Fitting a nanobody to prophage P2a protein 54

How can a nanobody cover oily and aromatic side chains while accommodating the polar ones beside them? This mostly helical site on prophage P2a protein 54, from Bacilli, poses that problem. All structures and effects of edits here are computed, not measured.

Target sequence: MSFDLGKFLTEGLIDSVNNGLIPSDLATVYAGNYLVKSLITQAQVIQVSDAIVAYKAAQAEAAKQADSSLATQTEDTVH

Starting binder: QVQLVESGGGLVQAGGSLRLSCAASGFLSPLEISAWFRRAPGKEREFVAAINGSGRLTYYADSVKGRFTISRDHAKNTVSLQMNSLRPEDTAVYYCAALVPGLRSYYDIDIDEYWGQGTRVTVSA

The two are predicted to dock like this:
């Protein structure tokens, strides 16, 4: 019967980060403010944080793959 | 500000179908939640269905699961509720609502709540 607003807000933030709709640092700000307003729980803030960590790890891995193919060329030529 | 306008209500026999539409006059964020609520005479307003800004996440009240479908048309900036297998207990005024989070500052979020005026649905036996 009841609508779980906190779950919907939490999953919405994670969806938005994963699909590039908002930056991850902005998602952190939203999660903190949702907690302060008692719209989500501390466990749900952790859920968002864990998703951001995973997202950043995936972005870092992608950047590492790109850098390994270009790294020596780019850094040697920039002044 | 956002204005919400519902349409599509009417009189229908039990077992019939109706499609409600909610047109938004403003630009909504991917973090918004759009929802349908309903109020039957003498009862409190109850949740029916919700959809997020991207359209990827949906949620339904148990009483309407399998009969109602919420959807979003980004091009028309509308949210729709397809109501099938209608029952007399679905008789109510149906309201479109939107919950739109927005930052006023880094540490101050505003969560704006918008409501339409309602559209009446009557399901006769």
């Amino acid at each position: 019967m009841s609508f779980d607003l906190g779950k919907f807000l939490t999953e919405g933030l994670i969806d938005s980060v994963n699909n590039g709709l908002i930056p991850s640092d902005l998602a952190t700000v939203y999660a903190g403010n949702y907690l302060v307003k008692s719209l989500i729980t501390q466990a749900q803030v952790i859920q968002v944080s864990d998703a951001i960590v995973a997202y950043k790890a995936a972005q870092a891995e992608a950047a590492k793959q790109a850098d390994s193919s270009l790294a020596t060329q780019t850094e040697d030529t920039v002044h | 500000q956002v204005q919400l306008v519902e349409s599509g209500g009417g009189l229908v026999q039990a077992g019939g179908s109706l499609r409600l539409s909610c047109a938004a006059s403003g630009f909504l964020s991917p973090l918004e939640i759009s929802a349908w609520f309903r109020r039957a005479p003498g009862k409190e307003r109850e949740f029916v269905a919700a959809i997020n800004g991207s359209g990827r996440l949906t949620y339904y009240a148990d009483s309407v699961k399998g009969r109602f479908t919420i959807s979003r048309d980004h091009a028309k900036n509308t949210v729709s509720l397809q109501m099938n297998s209608l029952r007399p207990e679905d008789t109510a005024v149906y309201y479109c609502a939107a919950l739109v989070p927005g930052l006023r500052s880094y540490y101050d979020i505003d969560i704006d709540e918008y409501w339409g005026q309602g559209t009446r649905v009557t399901v006769s036996a």

Numbering is sequential along each chain, not by antibody convention. Initially, the binder's CDR1 loop meets target F8, L9, L13, L21, I22 and Y30. CDR2 lies against target F3, F8, E11, D15 and N19, while CDR3 covers target V29, Y30, N33, Y34, K37 and L39. Each variant edits the incumbent, the best binder so far, and its edits are kept only if it takes over.

1. Would P to V at position 30, L to I at 57 and P to L at 101 hurt the predicted grip? Yes, it weakens. Originally, binder P30 touches target L21, binder L57 meets target F8 and E11, and binder P101 meets target Y30 and Y34. The variant cannot be placed reliably, so contacts offer no explanation.

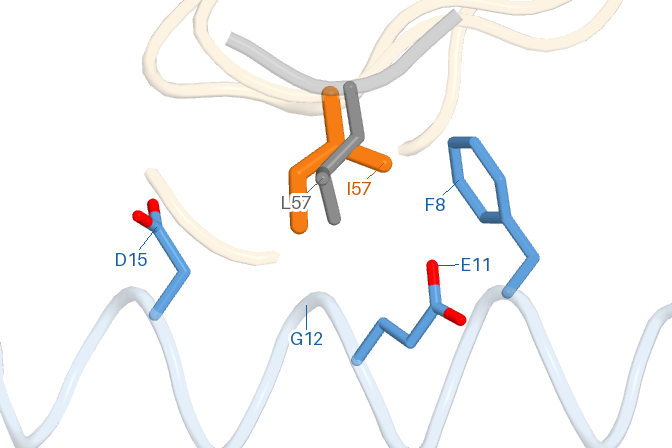
L to I at 57 beside target F8, E11, G12 and D15, with the old side chain gray, the new orange and target residues blue. Dashes in these pictures mark polar contacts in a single prediction; a bond that most other predictions lack is treated as absent in the text.

2. Are T to F at position 58 and Y to I at 106 a predicted gain, loss or wash? A wash, so the incumbent stays. Either residue at 58 only grazes target F8. Isoleucine at 106 keeps tyrosine's contact with target V29 and adds a backbone hydrogen bond to target N33, without evident benefit.

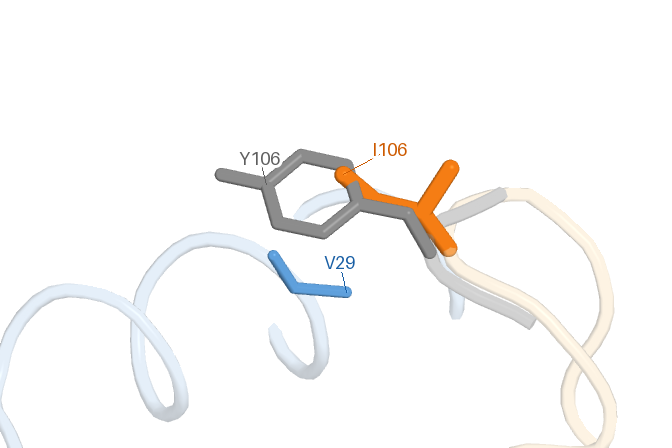
Y to I at 106 beside target V29.

3. What do A to Y at position 50 and P to W at 101 do to predicted affinity? They lower it sharply. Small residues against target F3, Y30 and Y34 become large aromatics. Crowding is plausible, but no dependable pose emerges to show it.

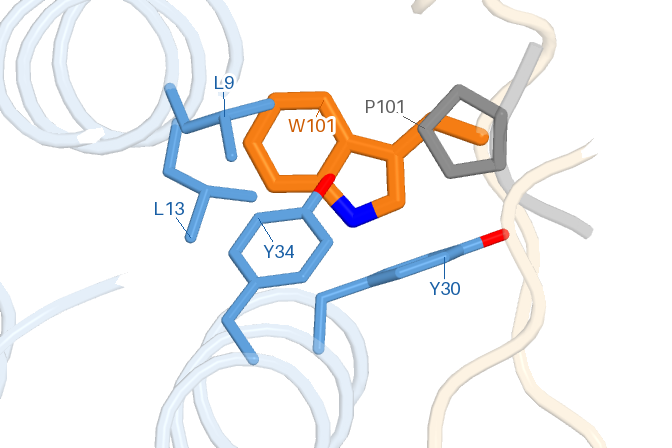
P to W at 101, overlaid on the incumbent's pose, with target L9, L13, Y30 and Y34.

4. True or false: L to F at position 31, N to E at 52 and Y to R at 59 cost predicted binding? True. Binder L31 originally nestles among target L13, I22 and Y30, while positions 52 and 59 meet target F8. New charges may suit that ring poorly, though the variant's placement is uncertain.

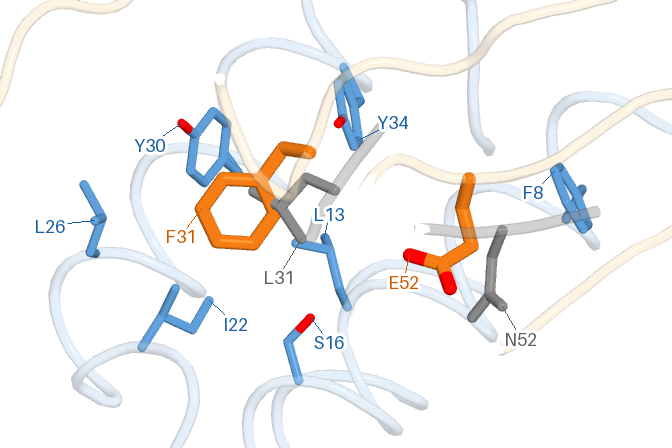
L to F at 31 and N to E at 52, with target F8, L13, I22 and Y30.

5. With R to G at position 56 and P to L at 101, is modelled binding tighter, looser or the same? Looser. Glycine cannot reproduce arginine's salt bridge to target D15, and leucine reshapes the position facing target Y30 and Y34. Either could matter, and no trustworthy pose settles it.

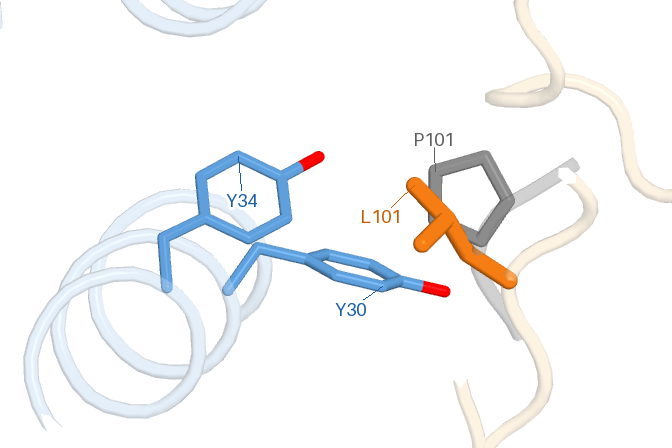
P to L at 101 beside target Y30 and Y34.

6. Given P to F at position 101 and D to E at 108, would the binder be expected to hold more firmly? Yes, and this variant becomes the incumbent. Binder F101 keeps target Y30 and Y34 and reaches target L9, perhaps filling hydrophobic space. Position 108 still only skims target N33. Binder Y107 and I109 gain backbone hydrogen bonds to that asparagine, while some contacts disappear, including binder S54's bond to target D15.

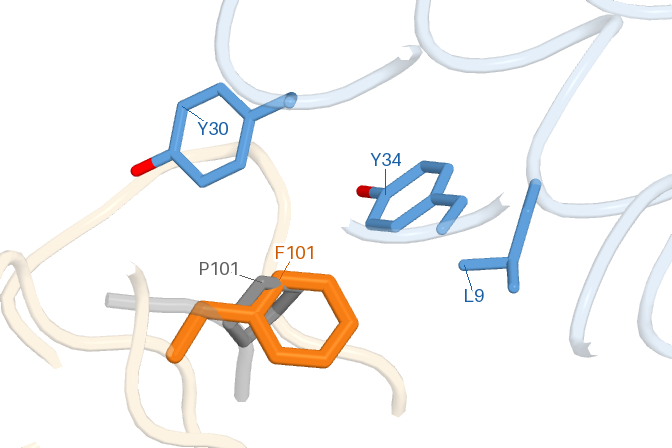
P to F at 101 with target L9, Y30 and Y34.

7. Would E to D at position 32 and I to L at 109 hurt the predicted grip? No, it improves, and both edits carry forward. Neither acid at 32 makes a lasting target contact. Leucine at 109 retains target Y30 and N33, adds target Y34, and shifts its backbone hydrogen bond from target N33 to K37. Its different branching may fit better.

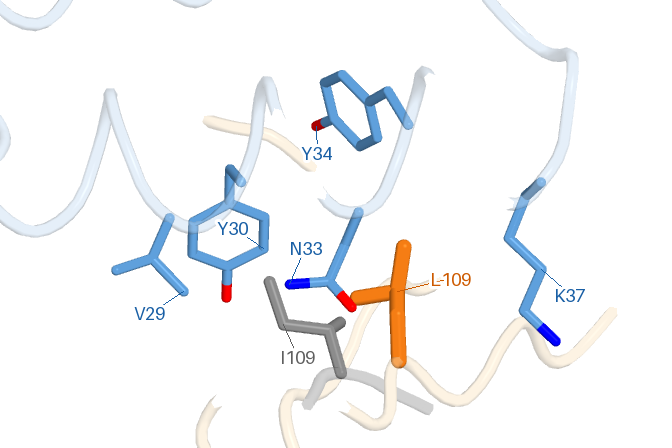
I to L at 109 with target Y30, N33, Y34 and K37.

8. Are L to M at position 31 and I to M at 33 a computed gain, loss or wash? A large loss. Position 31 keeps its neighbors, while 33 stays on target F8 but trades target L9 for F3 and L5. Flexible methionines may fill this CDR1 patch less snugly than branched side chains.

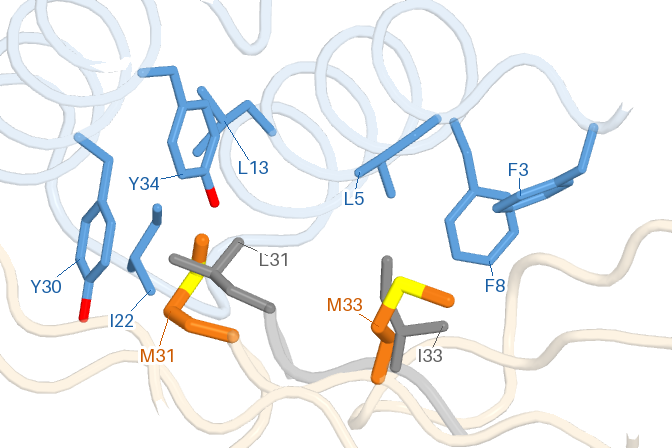
L to M at 31 and I to M at 33, with target F3, L5, F8, L13, I22 and Y30.

9. What do L to Y at position 31 and I to M at 111 do to predicted affinity? They lower it. Tyrosine keeps target I22 and Y30 but loses target L13, suggesting that a ring fits leucine's niche poorly. Position 111 also moves from target K37 to L39, so the cause stays open.

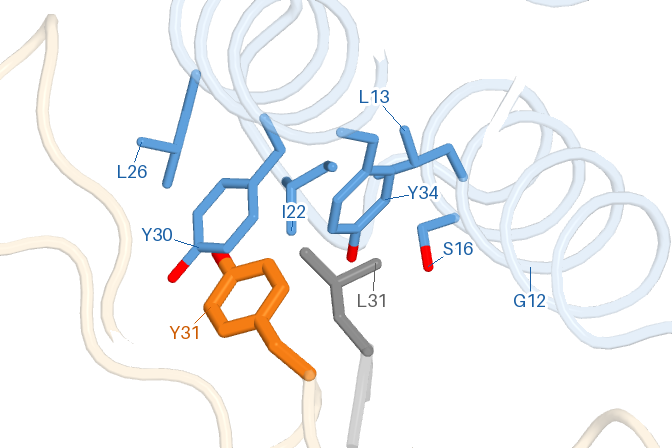
L to Y at 31 with target L13, I22 and Y30.

10. True or false: L to V at position 57, Y to V at 59 and L to V at 103 cost predicted binding? True, heavily. The CDR2 valines keep their partners, with 57 adding target D15. However, binder positions 103, 33 and 99 lose target V29, L9 and L5, respectively. Shorter side chains probably bury less hydrophobic surface.

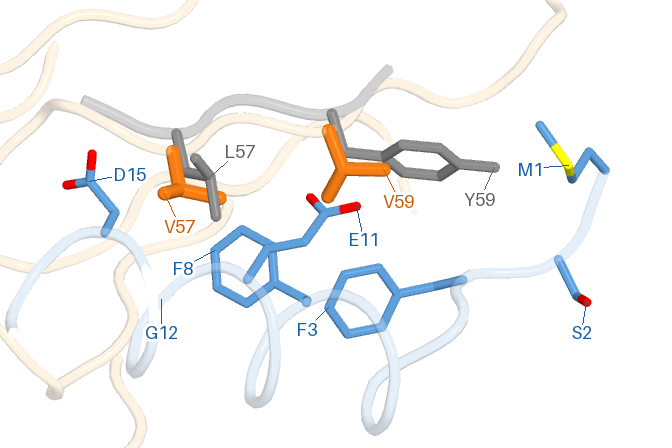
L to V at 57 and Y to V at 59, with target F3, F8, E11 and D15.

11. With N to S at position 52, R to G at 56 and L to P at 109, is modelled binding tighter, looser or the same? Far looser, with no reliable pose. Glycine removes the charge paired with target D15, and proline may distort a backbone that bonds to target K37 in the incumbent. Serine's part, opposite target F8, is unclear.

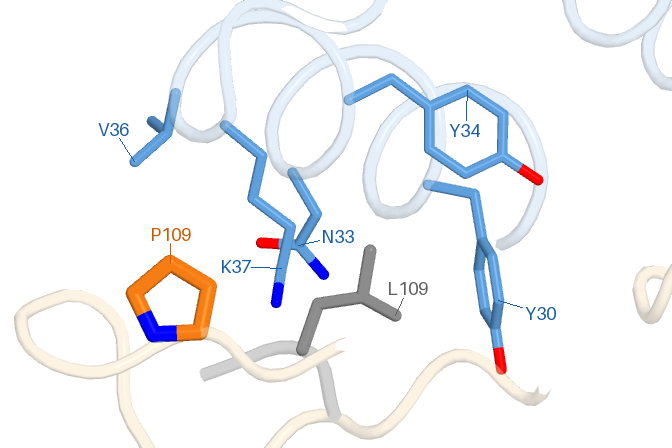
L to P at 109 with target Y30, N33, Y34 and K37.

12. Given R to G at position 56, L to P at 103 and I to L at 111, would the predicted hold be firmer? No, much less firm. Position 56 lets go of target D15 and N19, and 103 leaves target V29 and Y30, while 111 stays against target K37. Binder Y106 also loses contacts. Polar and hydrophobic losses probably both contribute.

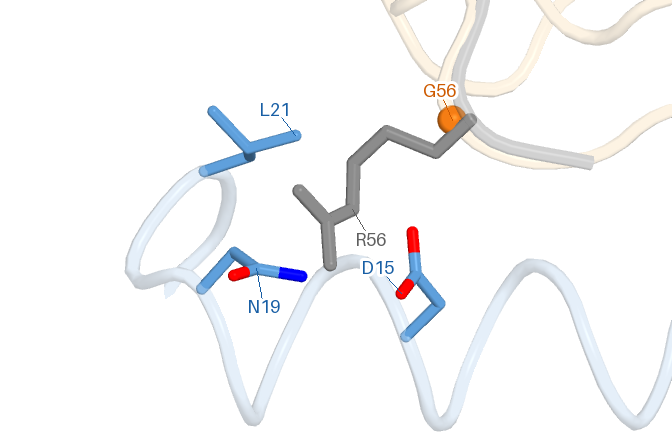
R to G at 56 with target D15, N19 and L21.

13. Would N to S at position 52 and S to N at 54 hurt the predicted grip? Yes, severely. In CDR2, position 52 still meets target F8, and 54 goes from brushing target L21 to resting against it. These contacts do not explain the drop.

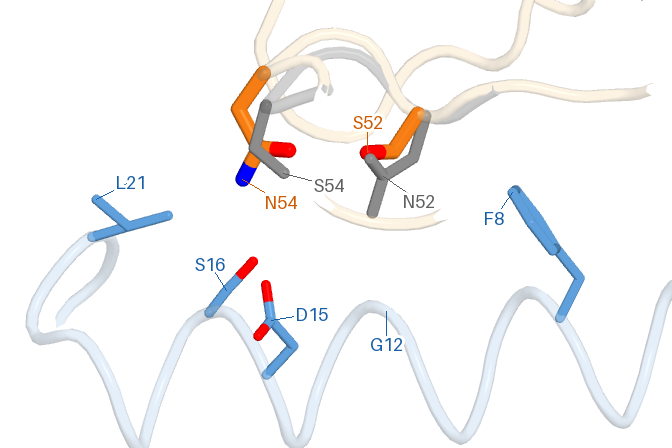
S to N at 54 and N to S at 52, with target F8, D15 and L21.

14. Are S to T at position 54 and Y to F at 59 a predicted gain, loss or wash? A loss. Position 54 remains marginal, while phenylalanine keeps target F3 and F8 and adds target M1. Tyrosine's missing hydroxyl or threonine's added methyl could matter, but the contacts reveal no cause.

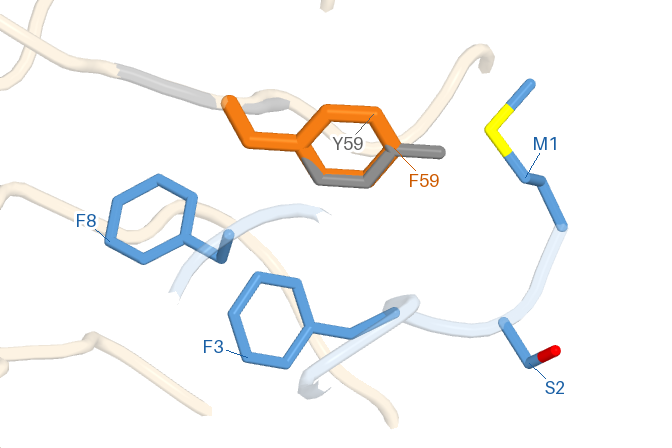
Y to F at 59 with target M1, S2, F3 and F8.

15. What do T to I at position 58 and L to H at 109 do to predicted affinity? They lower it greatly. Position 58 still only grazes target F8. Histidine gives up leucine's packing against target Y30, N33 and Y34 and its backbone bond to target K37, suggesting that a polar ring is ill suited here.

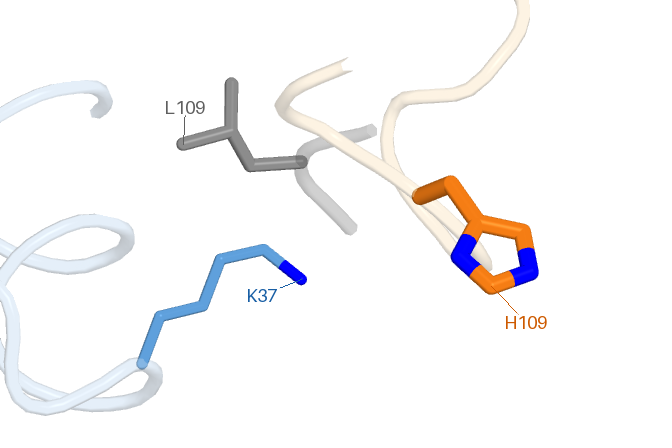
L to H at 109 near target K37, with the old binder overlaid on the new pose.

16. True or false: P to V at position 30, G to R at 102 and Y to D at 107 cost predicted binding? False; it improves, and this variant takes over. Valine touches target L21 more lightly than the incumbent's proline. Before and after, position 102 has no stable partner and 107 merely brushes target N33. Binder Y106 loses target V29, so contacts leave the gain unexplained.

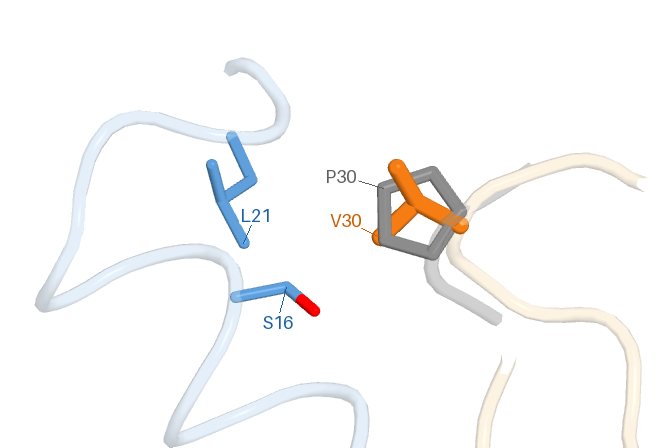
P to V at 30 with target S16 and L21.

17. With D to E at position 32 and N to S at 52, is modelled binding tighter, looser or the same? Much looser. Position 32 still lacks a steady partner and 52 stays on target F8, though binder L31 loses target I22. Every variant with serine at 52 fares far worse, which casts suspicion on an edit never tested alone.

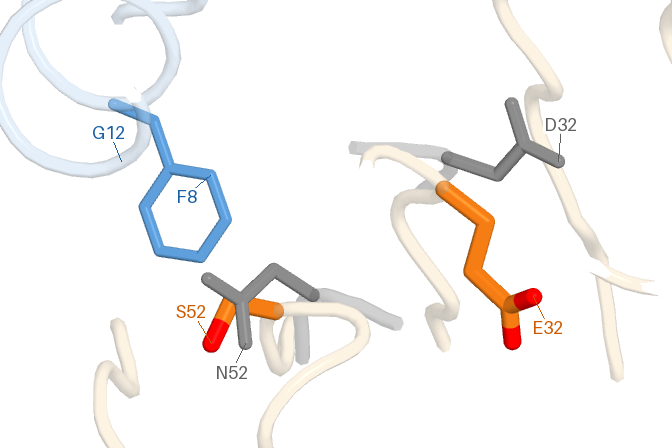
N to S at 52 and D to E at 32, with target F8 and G12.

The best design overall is variant 16, predicted to bind far better than the start. It carries V30, D32, F101, R102, D107, E108 and L109.

Final sequence: QVQLVESGGGLVQAGGSLRLSCAASGFLSVLDISAWFRRAPGKEREFVAAINGSGRLTYYADSVKGRFTISRDHAKNTVSLQMNSLRPEDTAVYYCAALVFRLRSYDELDIDEYWGQGTRVTVSA

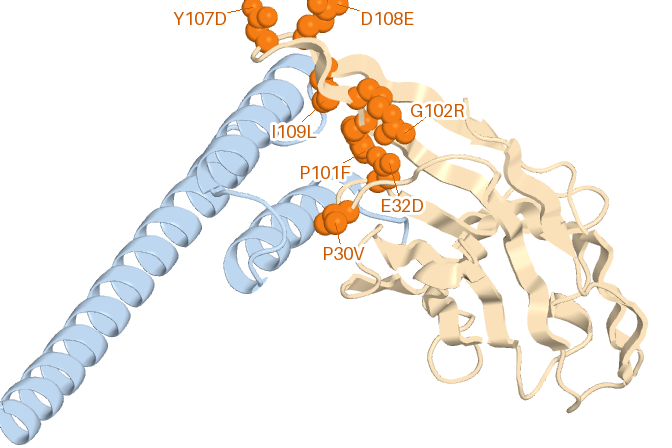
The final complex, with the target pale blue, the binder pale orange and side chains that differ from the start as orange spheres.

What does this target want from a binder? The predictions favor branched hydrophobic residues at binder positions 31 and 33, against target L13, I22, Y30, F8 and L9. They favor covering target F3 and F8 with binder F47, a small A50, N52, L57 and Y59, and keeping arginine at 56 for target D15 and N19. In CDR3, they favor phenylalanine at 101 for target L9 and Y34, and leucines at 103 and 109 along the target helix bearing Y30.

Because edits always come in groups, individual preferences remain inferences. Still, the predictions disfavor variants with aromatics at 31, methionines at 31 and 33, serine at 52, glycine at 56, leucine or tryptophan at 101, valines at 57, 59 and 103, proline at 103 or 109, or histidine at 109.